# Fitting a nanobody to HspQ

A tyrosine, with an aromatic ring for packing and a hydroxyl for hydrogen bonding, sits on a strand of the target, heat shock protein HspQ, just past a loop bearing two leucines.

Target: MIASKFGIGQQVRHSLLGYLGVVVDIDPVYSLSEPSPDELAVNDELRAAPWYHVVMEDDNGLPVHTYLAEAQLSSELQDEHPEQPSMDELAQTIRKQLQAPRLRN

Starting nanobody: EVQLVESGGGLVQPGGSLRLSCAASGFTLSDANMSWVRQAPGKGLEWVATIRKKRGRTDYVDSVKGRFTISRDNAKKSLYLQMNSLRAEDTAVYYCAKHGSGGLQIDSRGQGTLVTVSS

Computed backbone of the complex, before any changes:
Amino acid sequence: MIASKFGIGQQVRHSLLGYLGVVVDIDPVYSLSEPSPDELAVNDELRAAPWYHVVMEDDNGLPVHTYLAEAQLSSELQDEHPEQPSMDELAQTIRKQLQAPRLRN
Amino acid sequence: EVQLVESGGGLVQPGGSLRLSCAASGFTLSDANMSWVRQAPGKGLEWVATIRKKRGRTDYVDSVKGRFTISRDNAKKSLYLQMNSLRAEDTAVYYCAKHGSGGLQIDSRGQGTLVTVSS
Repeated sequence: MIASKFGIGQQVRHSLLGYLGVVVDIDPVYSLSEPSPDELAVNDELRAAPWYHVVMEDDNGLPVHTYLAEAQLSSELQDEHPEQPSMDELAQTIRKQLQAPRLRN
Repeated sequence: EVQLVESGGGLVQPGGSLRLSCAASGFTLSDANMSWVRQAPGKGLEWVATIRKKRGRTDYVDSVKGRFTISRDNAKKSLYLQMNSLRAEDTAVYYCAKHGSGGLQIDSRGQGTLVTVSS
């Protein structure tokens, strides 16, 4: 179990940039080999906090895959975005996948 | 060269109103997505509101919905933020920001204008 502020399938905003996105996966700690934490100047506290794989919709309506620290995200309380339907559809797809039976290891 | 100059900040009591302005030059305002971001004392930058190019659809951070209105006047090359029902937590330096043409990016921001909400 990951102690994280946001869940897979949750809609979120980039806390600085305001882009709408959907959490598609969560790492309990910084887990990329490249860029390394040293290349990003990520300190030990940030390395040990959750990092999120988020698909965000850019200014042109295109999906962009991002990897963001918990502090770079904020909750999106509005569940429906009629002018950005691809993010709503992605979130619904992921939540349906989470409801499917899965192995418990 | 892109230039953004904010104005209209000041000291206001809780519940009060302010209108921020941003004079834009060096680009066509209607062709860019524009945002207001803010920085409270000792905190990082926080997105506040965006007005999209073309049709001008707007989005707001949840904490300001219903109180703040972003708008623009393309003829005057100006972006605005009408702030009503101000609260102490709205105290910050407010920056006008121009988005880039692709990806997740802000190309430019101005020097900021200080808004202080205090009794």

Numbering runs sequentially along each chain, not by an antibody scheme. All structures and outcomes here are computed, with nothing measured in a lab.

## CDR3

Q: Round 1 makes the replacement L104P in the binder's CDR3. The starting design has no reliable pose, so L104's contacts are unknown. Keep or toss, binding-wise?

A: Toss; predicted binding worsens. The variant also lacks a reliable pose, so contacts cannot explain the drop.

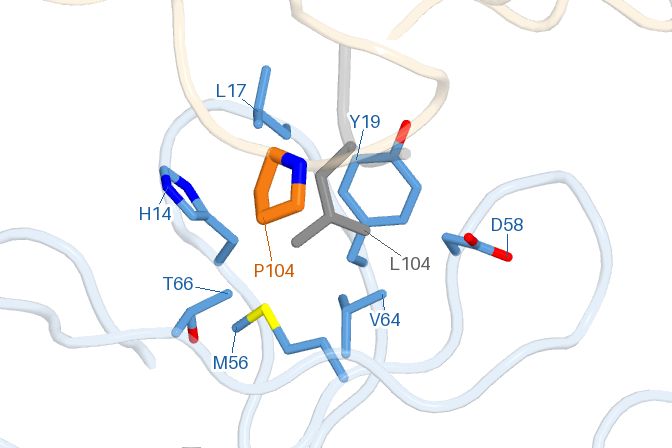
L104P, with the old side chain gray, the new one orange and target residues including H14, Y19 and T66 blue. Dashes in these pictures mark polar contacts in a single prediction; the text follows the consensus of the predictions, so the two can differ.

Q: H99, also in CDR3, likewise has no assignable contacts. Could H99A give the binder a tighter hold on the target?

A: Yes, a tighter predicted hold, and this becomes the current lead. A definite pose emerges with A99 against target L17, suggesting that histidine is too bulky here.

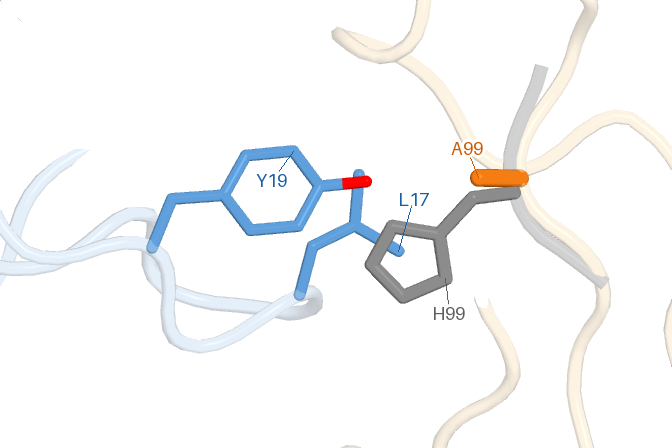
H99A near target L17 and Y19, with the old binder laid onto the new pose.

Q: Binder A99 touches target L17, and the backbone of G103 in CDR3 hydrogen-bonds to target Y19. Say what A99L with G103L does to the interaction.

A: The pair greatly loosens the modelled interaction, leaving no trustworthy pose. Crowding is plausible, but this round cannot separate the replacements.

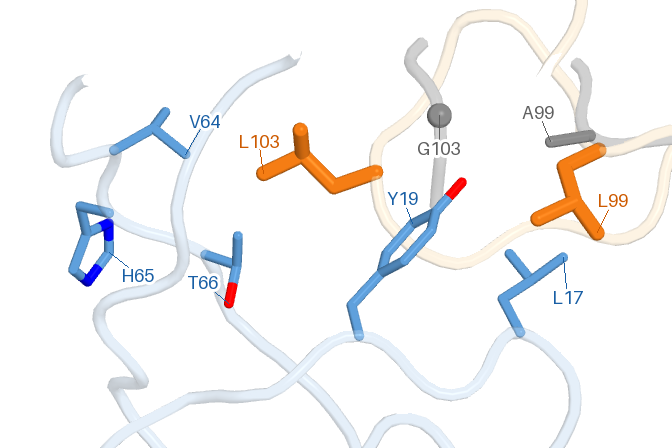
A99L and G103L laid onto the earlier pose, near target L17, Y19, V64 and T66.

Q: A99V alone puts a branched side chain where alanine meets target L17. Is the variant better, worse or a tie?

A: Far worse in the prediction, with no settled pose. Even valine appears too large.

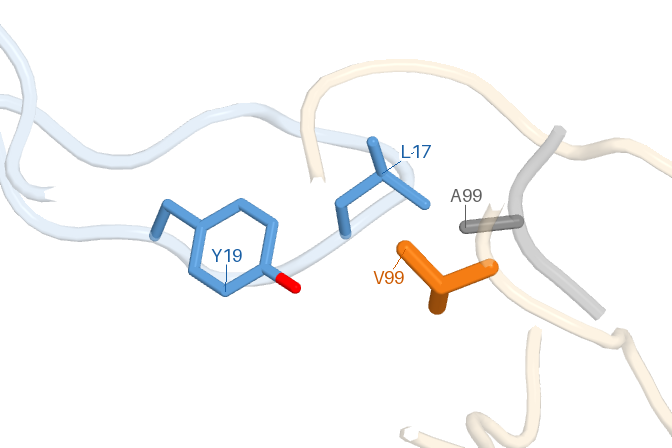
A99V beside target L17 and Y19.

## CDR2 and CDR3

Q: R57 in the binder's CDR2 lies against target loop residues E83 and Q84. R57N: keep or toss?

A: Either. Predicted binding is about the same, and the current lead retains arginine. Asparagine makes no lasting target contact, so this packing probably adds little.

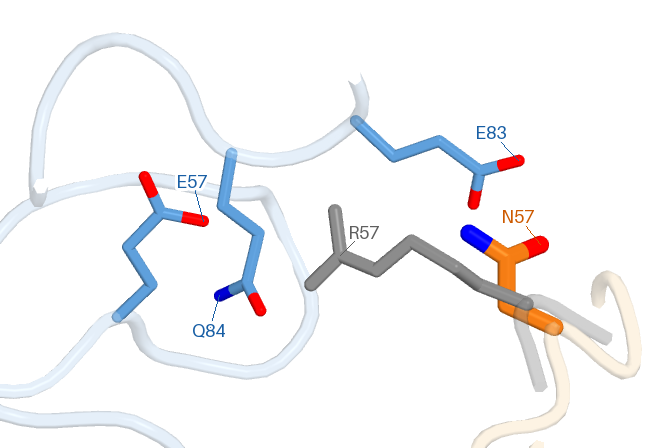
R57N with target E57, E83 and Q84.

Q: Could A99L by itself, enlarging the side chain against target L17, tighten the hold?

A: No, the predicted hold is much looser, and the pose becomes uncertain. This replacement suffices to explain round 3, and again suggests limited room.

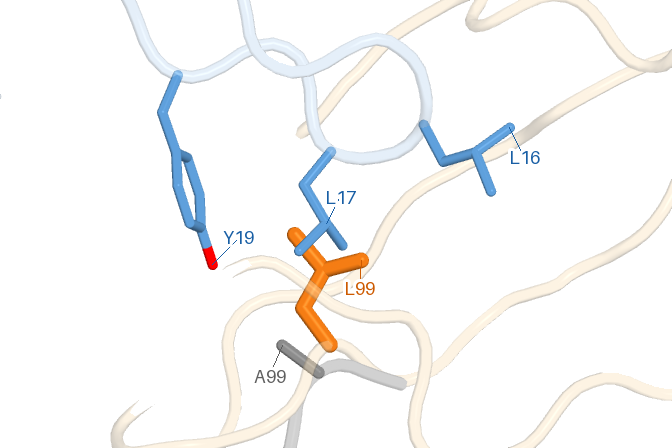
A99L laid onto the earlier pose, near target L16, L17 and Y19.

Q: Binder G103 bonds through its backbone to target Y19. Say what G103P does to the interaction.

A: It loosens the computed interaction sharply, and no dependable pose remains. Proline's ring may prevent a backbone shape that CDR3 needs.

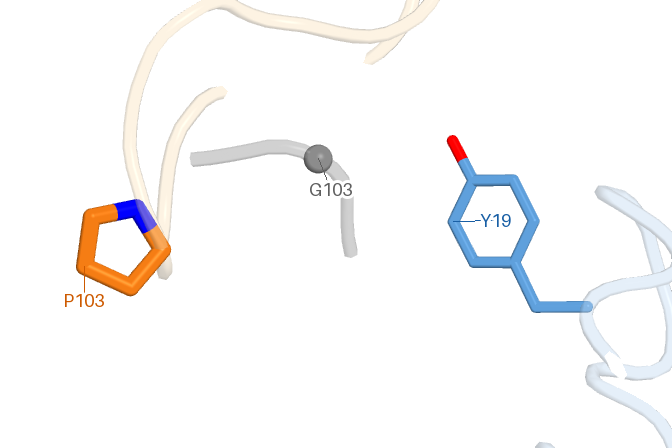
G103P laid onto the earlier pose, beside target Y19.

Q: K54 in CDR2 rests against target N60. Tag the K54L variant: better, worse or tie.

A: Worse, as modelled. Leucine only grazes N60, and binder S35, D62 and A99 lose their respective contacts with target L16, Q78 and L17. Such scattered losses suggest that the whole binder shifts.

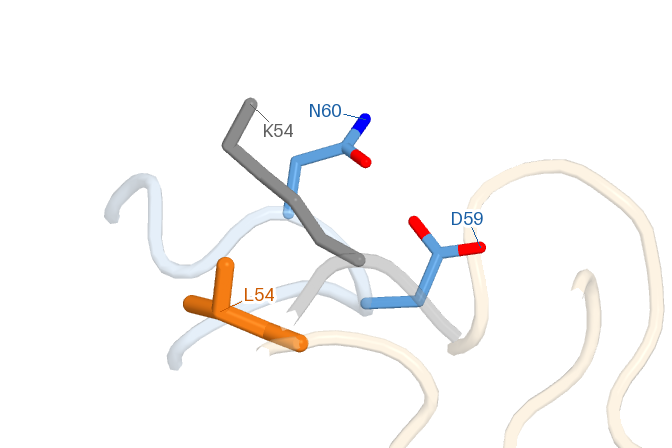
K54L near target D59 and N60.

Q: The neighbouring binder residue, K53, packs against target D59 and forms a salt bridge with it. K53N: keep or toss?

A: Toss; predicted binding worsens greatly, with no reliable pose. Short, neutral asparagine probably suits this acidic loop less well.

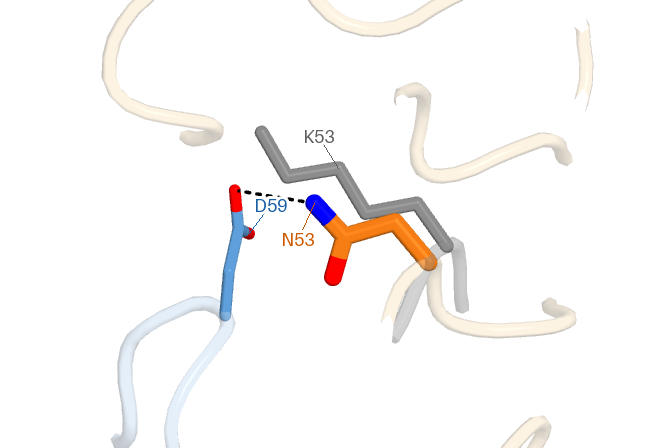
K53N beside target D59.

## Around the target's tyrosine and acidic loop

Q: N33 in CDR1 hydrogen-bonds to target Y19 and D59. Binder L104 touches target Y19 and T66, and its backbone bonds to target H14. Could N33D with L104T tighten the hold?

A: Yes, the predicted hold is much tighter, and both enter the current lead. D33 bonds to and packs against Y19, while T104 retains the H14 and T66 contacts. Binder R52 gains packing with target D58 and D59, although K53 loses its salt bridge. Aspartate may help position R52, but neither replacement can be credited alone.

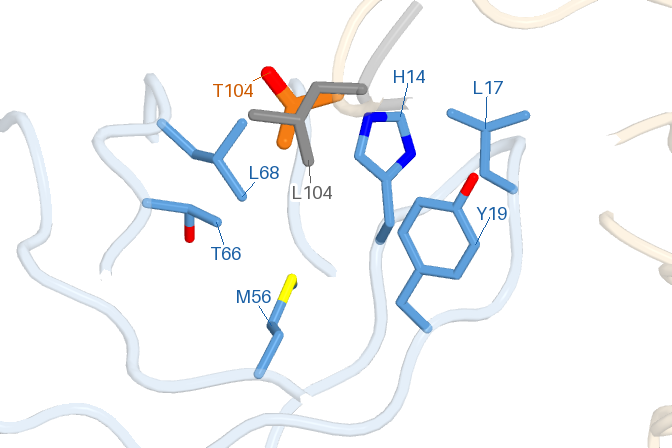
L104T among target residues including H14, Y19, T66 and L68.

Q: R52 in CDR2 lies against target Y19, D58 and D59 and hydrogen-bonds to the backbone of target E57. Say what R52K does to the interaction.

A: It loosens the predicted interaction. Lysine merely brushes Y19 and D59, and binder Q105 loses its bond to target Q72. K53 regains its salt bridge, but binder D33 now sits near the like-charged target D59. Arginine's broad, flat tip seems to supply more than charge.

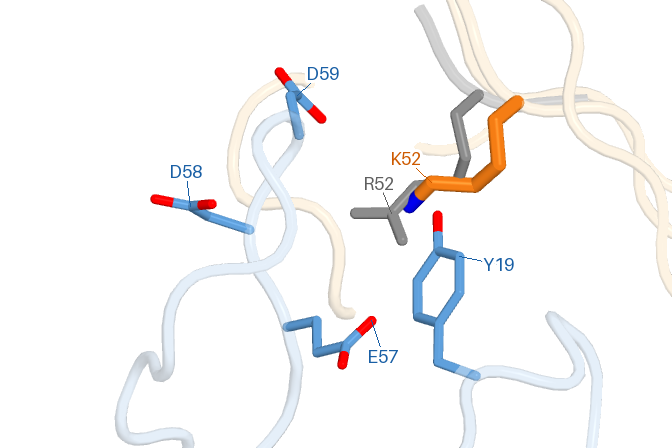
R52K with target Y19, E57, D58 and D59.

Q: Binder G103 still makes its backbone bond to target Y19. Tag G103L on its own: better, worse or tie.

A: Better in the prediction, and it joins the current lead. Leucine covers target Y19, V64 and T66, probably burying strand surface that glycine leaves open. Target Q72 now bonds to the backbone of binder T104 instead of to Q105. In round 3, A99L may have masked a useful replacement, though the background differs.

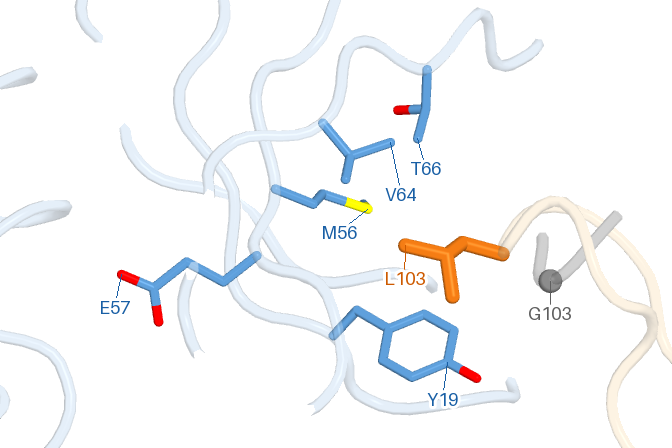
G103L among target residues including Y19, V64 and T66.

Q: Binder D33 touches and hydrogen-bonds to target Y19. D33W: keep or toss?

A: Toss; modelled binding worsens. Tryptophan contacts target Y19, M56 and D59, bonding to the last, and binder R57 and L103 gain hydrogen bonds. However, R52 loses its packing against target Y19, D58 and D59, which apparently outweighs those gains.

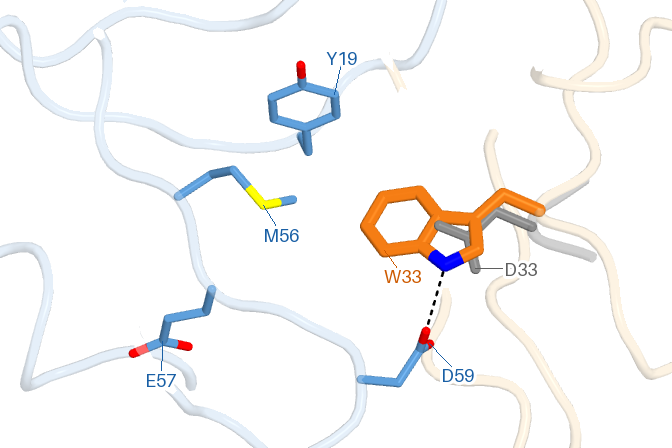
D33W with target Y19, M56, E57 and D59.

Q: Binder R52 spans target Y19 and the stretch from E57 to D59. Could R52N give a tighter hold?

A: No, a far looser one is predicted. Asparagine scarcely reaches Y19, and binder D33 again lies close to target D59. Losing both reach and positive charge probably leaves those acids repelling each other.

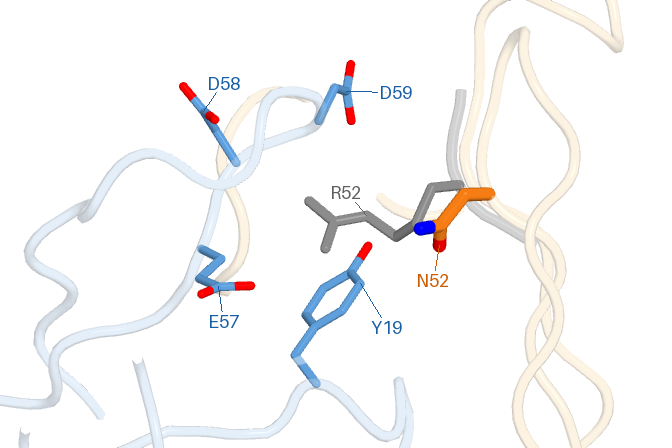
R52N with target Y19, E57, D58 and D59.

Q: Binder D33 engages target Y19, while T104 touches target L68 and makes backbone bonds to target H14 and Q72. Say what D33N with T104V does to the interaction.

A: The computed interaction loosens greatly. N33 bonds to target Y19 and D59. V104 keeps H14 and L68 and adds target T66, but lacks the Q72 bond. Binder R52 trades its packing against target D58 and D59 for a salt bridge to D59. Either replacement could be responsible.

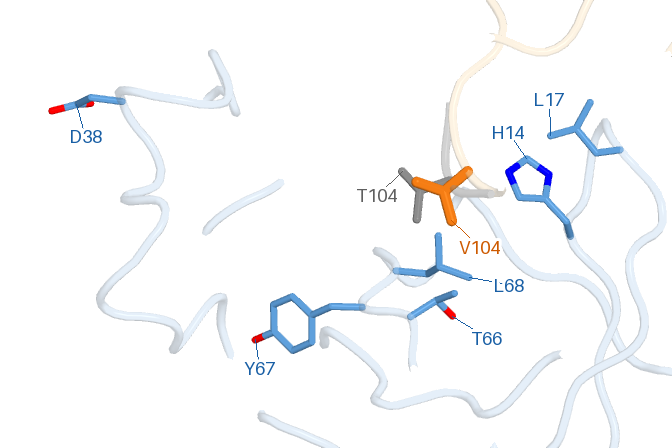
T104V among target residues including H14, T66 and L68.

Q: Binder D33 and A99 meet target Y19 and L17, respectively. Tag D33N with A99L: better, worse or tie.

A: Far worse, by prediction. N33 bonds to target Y19 and D59, and L99 meets Y19 instead of L17. Despite new contacts elsewhere in CDR2, binder R52 loses those with target E57 through D59. Crowding at 99 fits earlier rounds, but D33N's share is unresolved.

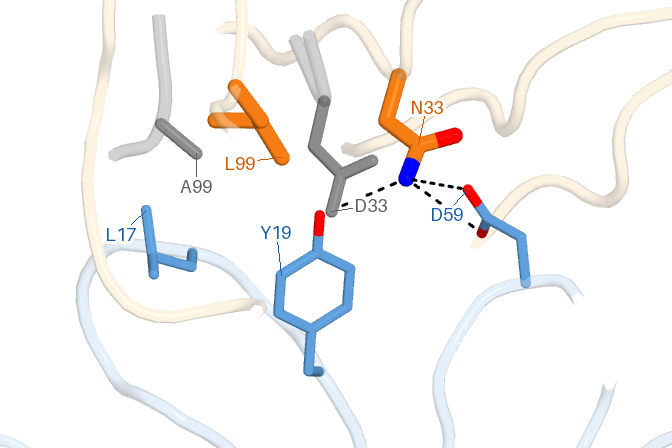
D33N and A99L near target L17, Y19 and D59.

Q: R55 in CDR2 only skims target N60. R55N: keep or toss?

A: Toss; predicted binding worsens. Asparagine grazes target D59, binder K54 settles against that same residue, and R52 loses contact with target D58. The cost may be indirect, through a shift in CDR2.

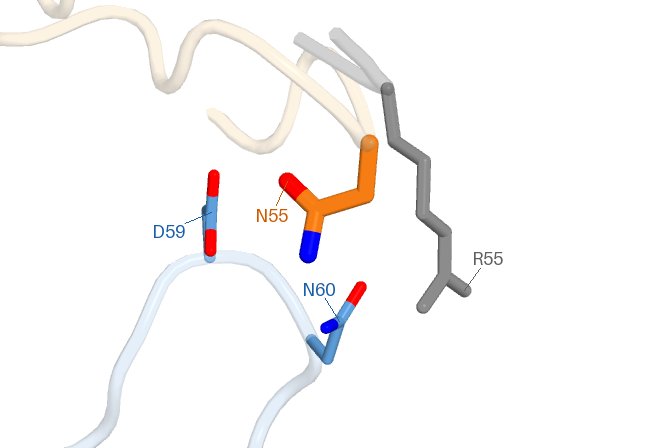
R55N near target D59 and N60.

## The whole interface

The best design of the series comes from round 12 and carries N33D, H99A, G103L and L104T. Its interface is confidently modelled, and its predicted binding is far better than the start's.

Final sequence: EVQLVESGGGLVQPGGSLRLSCAASGFTLSDADMSWVRQAPGKGLEWVATIRKKRGRTDYVDSVKGRFTISRDNAKKSLYLQMNSLRAEDTAVYYCAKAGSGLTQIDSRGQGTLVTVSS

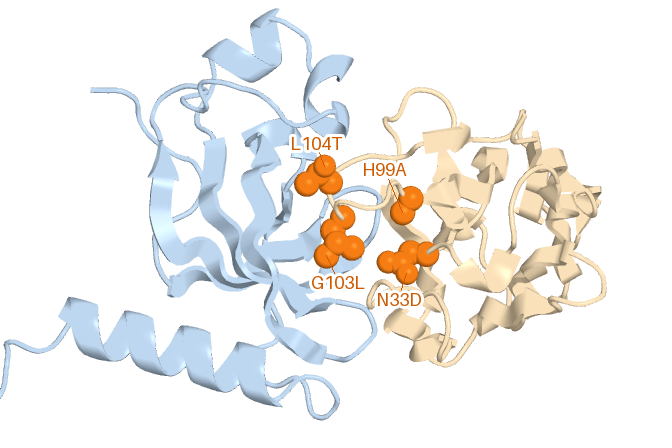
The final complex, with the target pale blue, the binder pale orange and side chains that differ from the start as orange spheres.

The predictions favor a binder that surrounds target Y19 with aspartate at 33, arginine at 52 and leucine at 103. Threonine at 104 makes backbone bonds to target H14 and Q72, though its benefit is seen only together with D33. Target L16 and L17 sit against a hydrophobic surface formed by binder V37, L45, W47, A99 and I106. Of these only 99 is varied, and there small alanine fares best.

Facing the target's stretch from E57 to N60, the predictions favor long, basic side chains at binder positions 52 through 55, while 57 tolerates asparagine. They disfavor bulk at 99, proline at 103 or 104, tryptophan at 33, and giving up R52, even for lysine.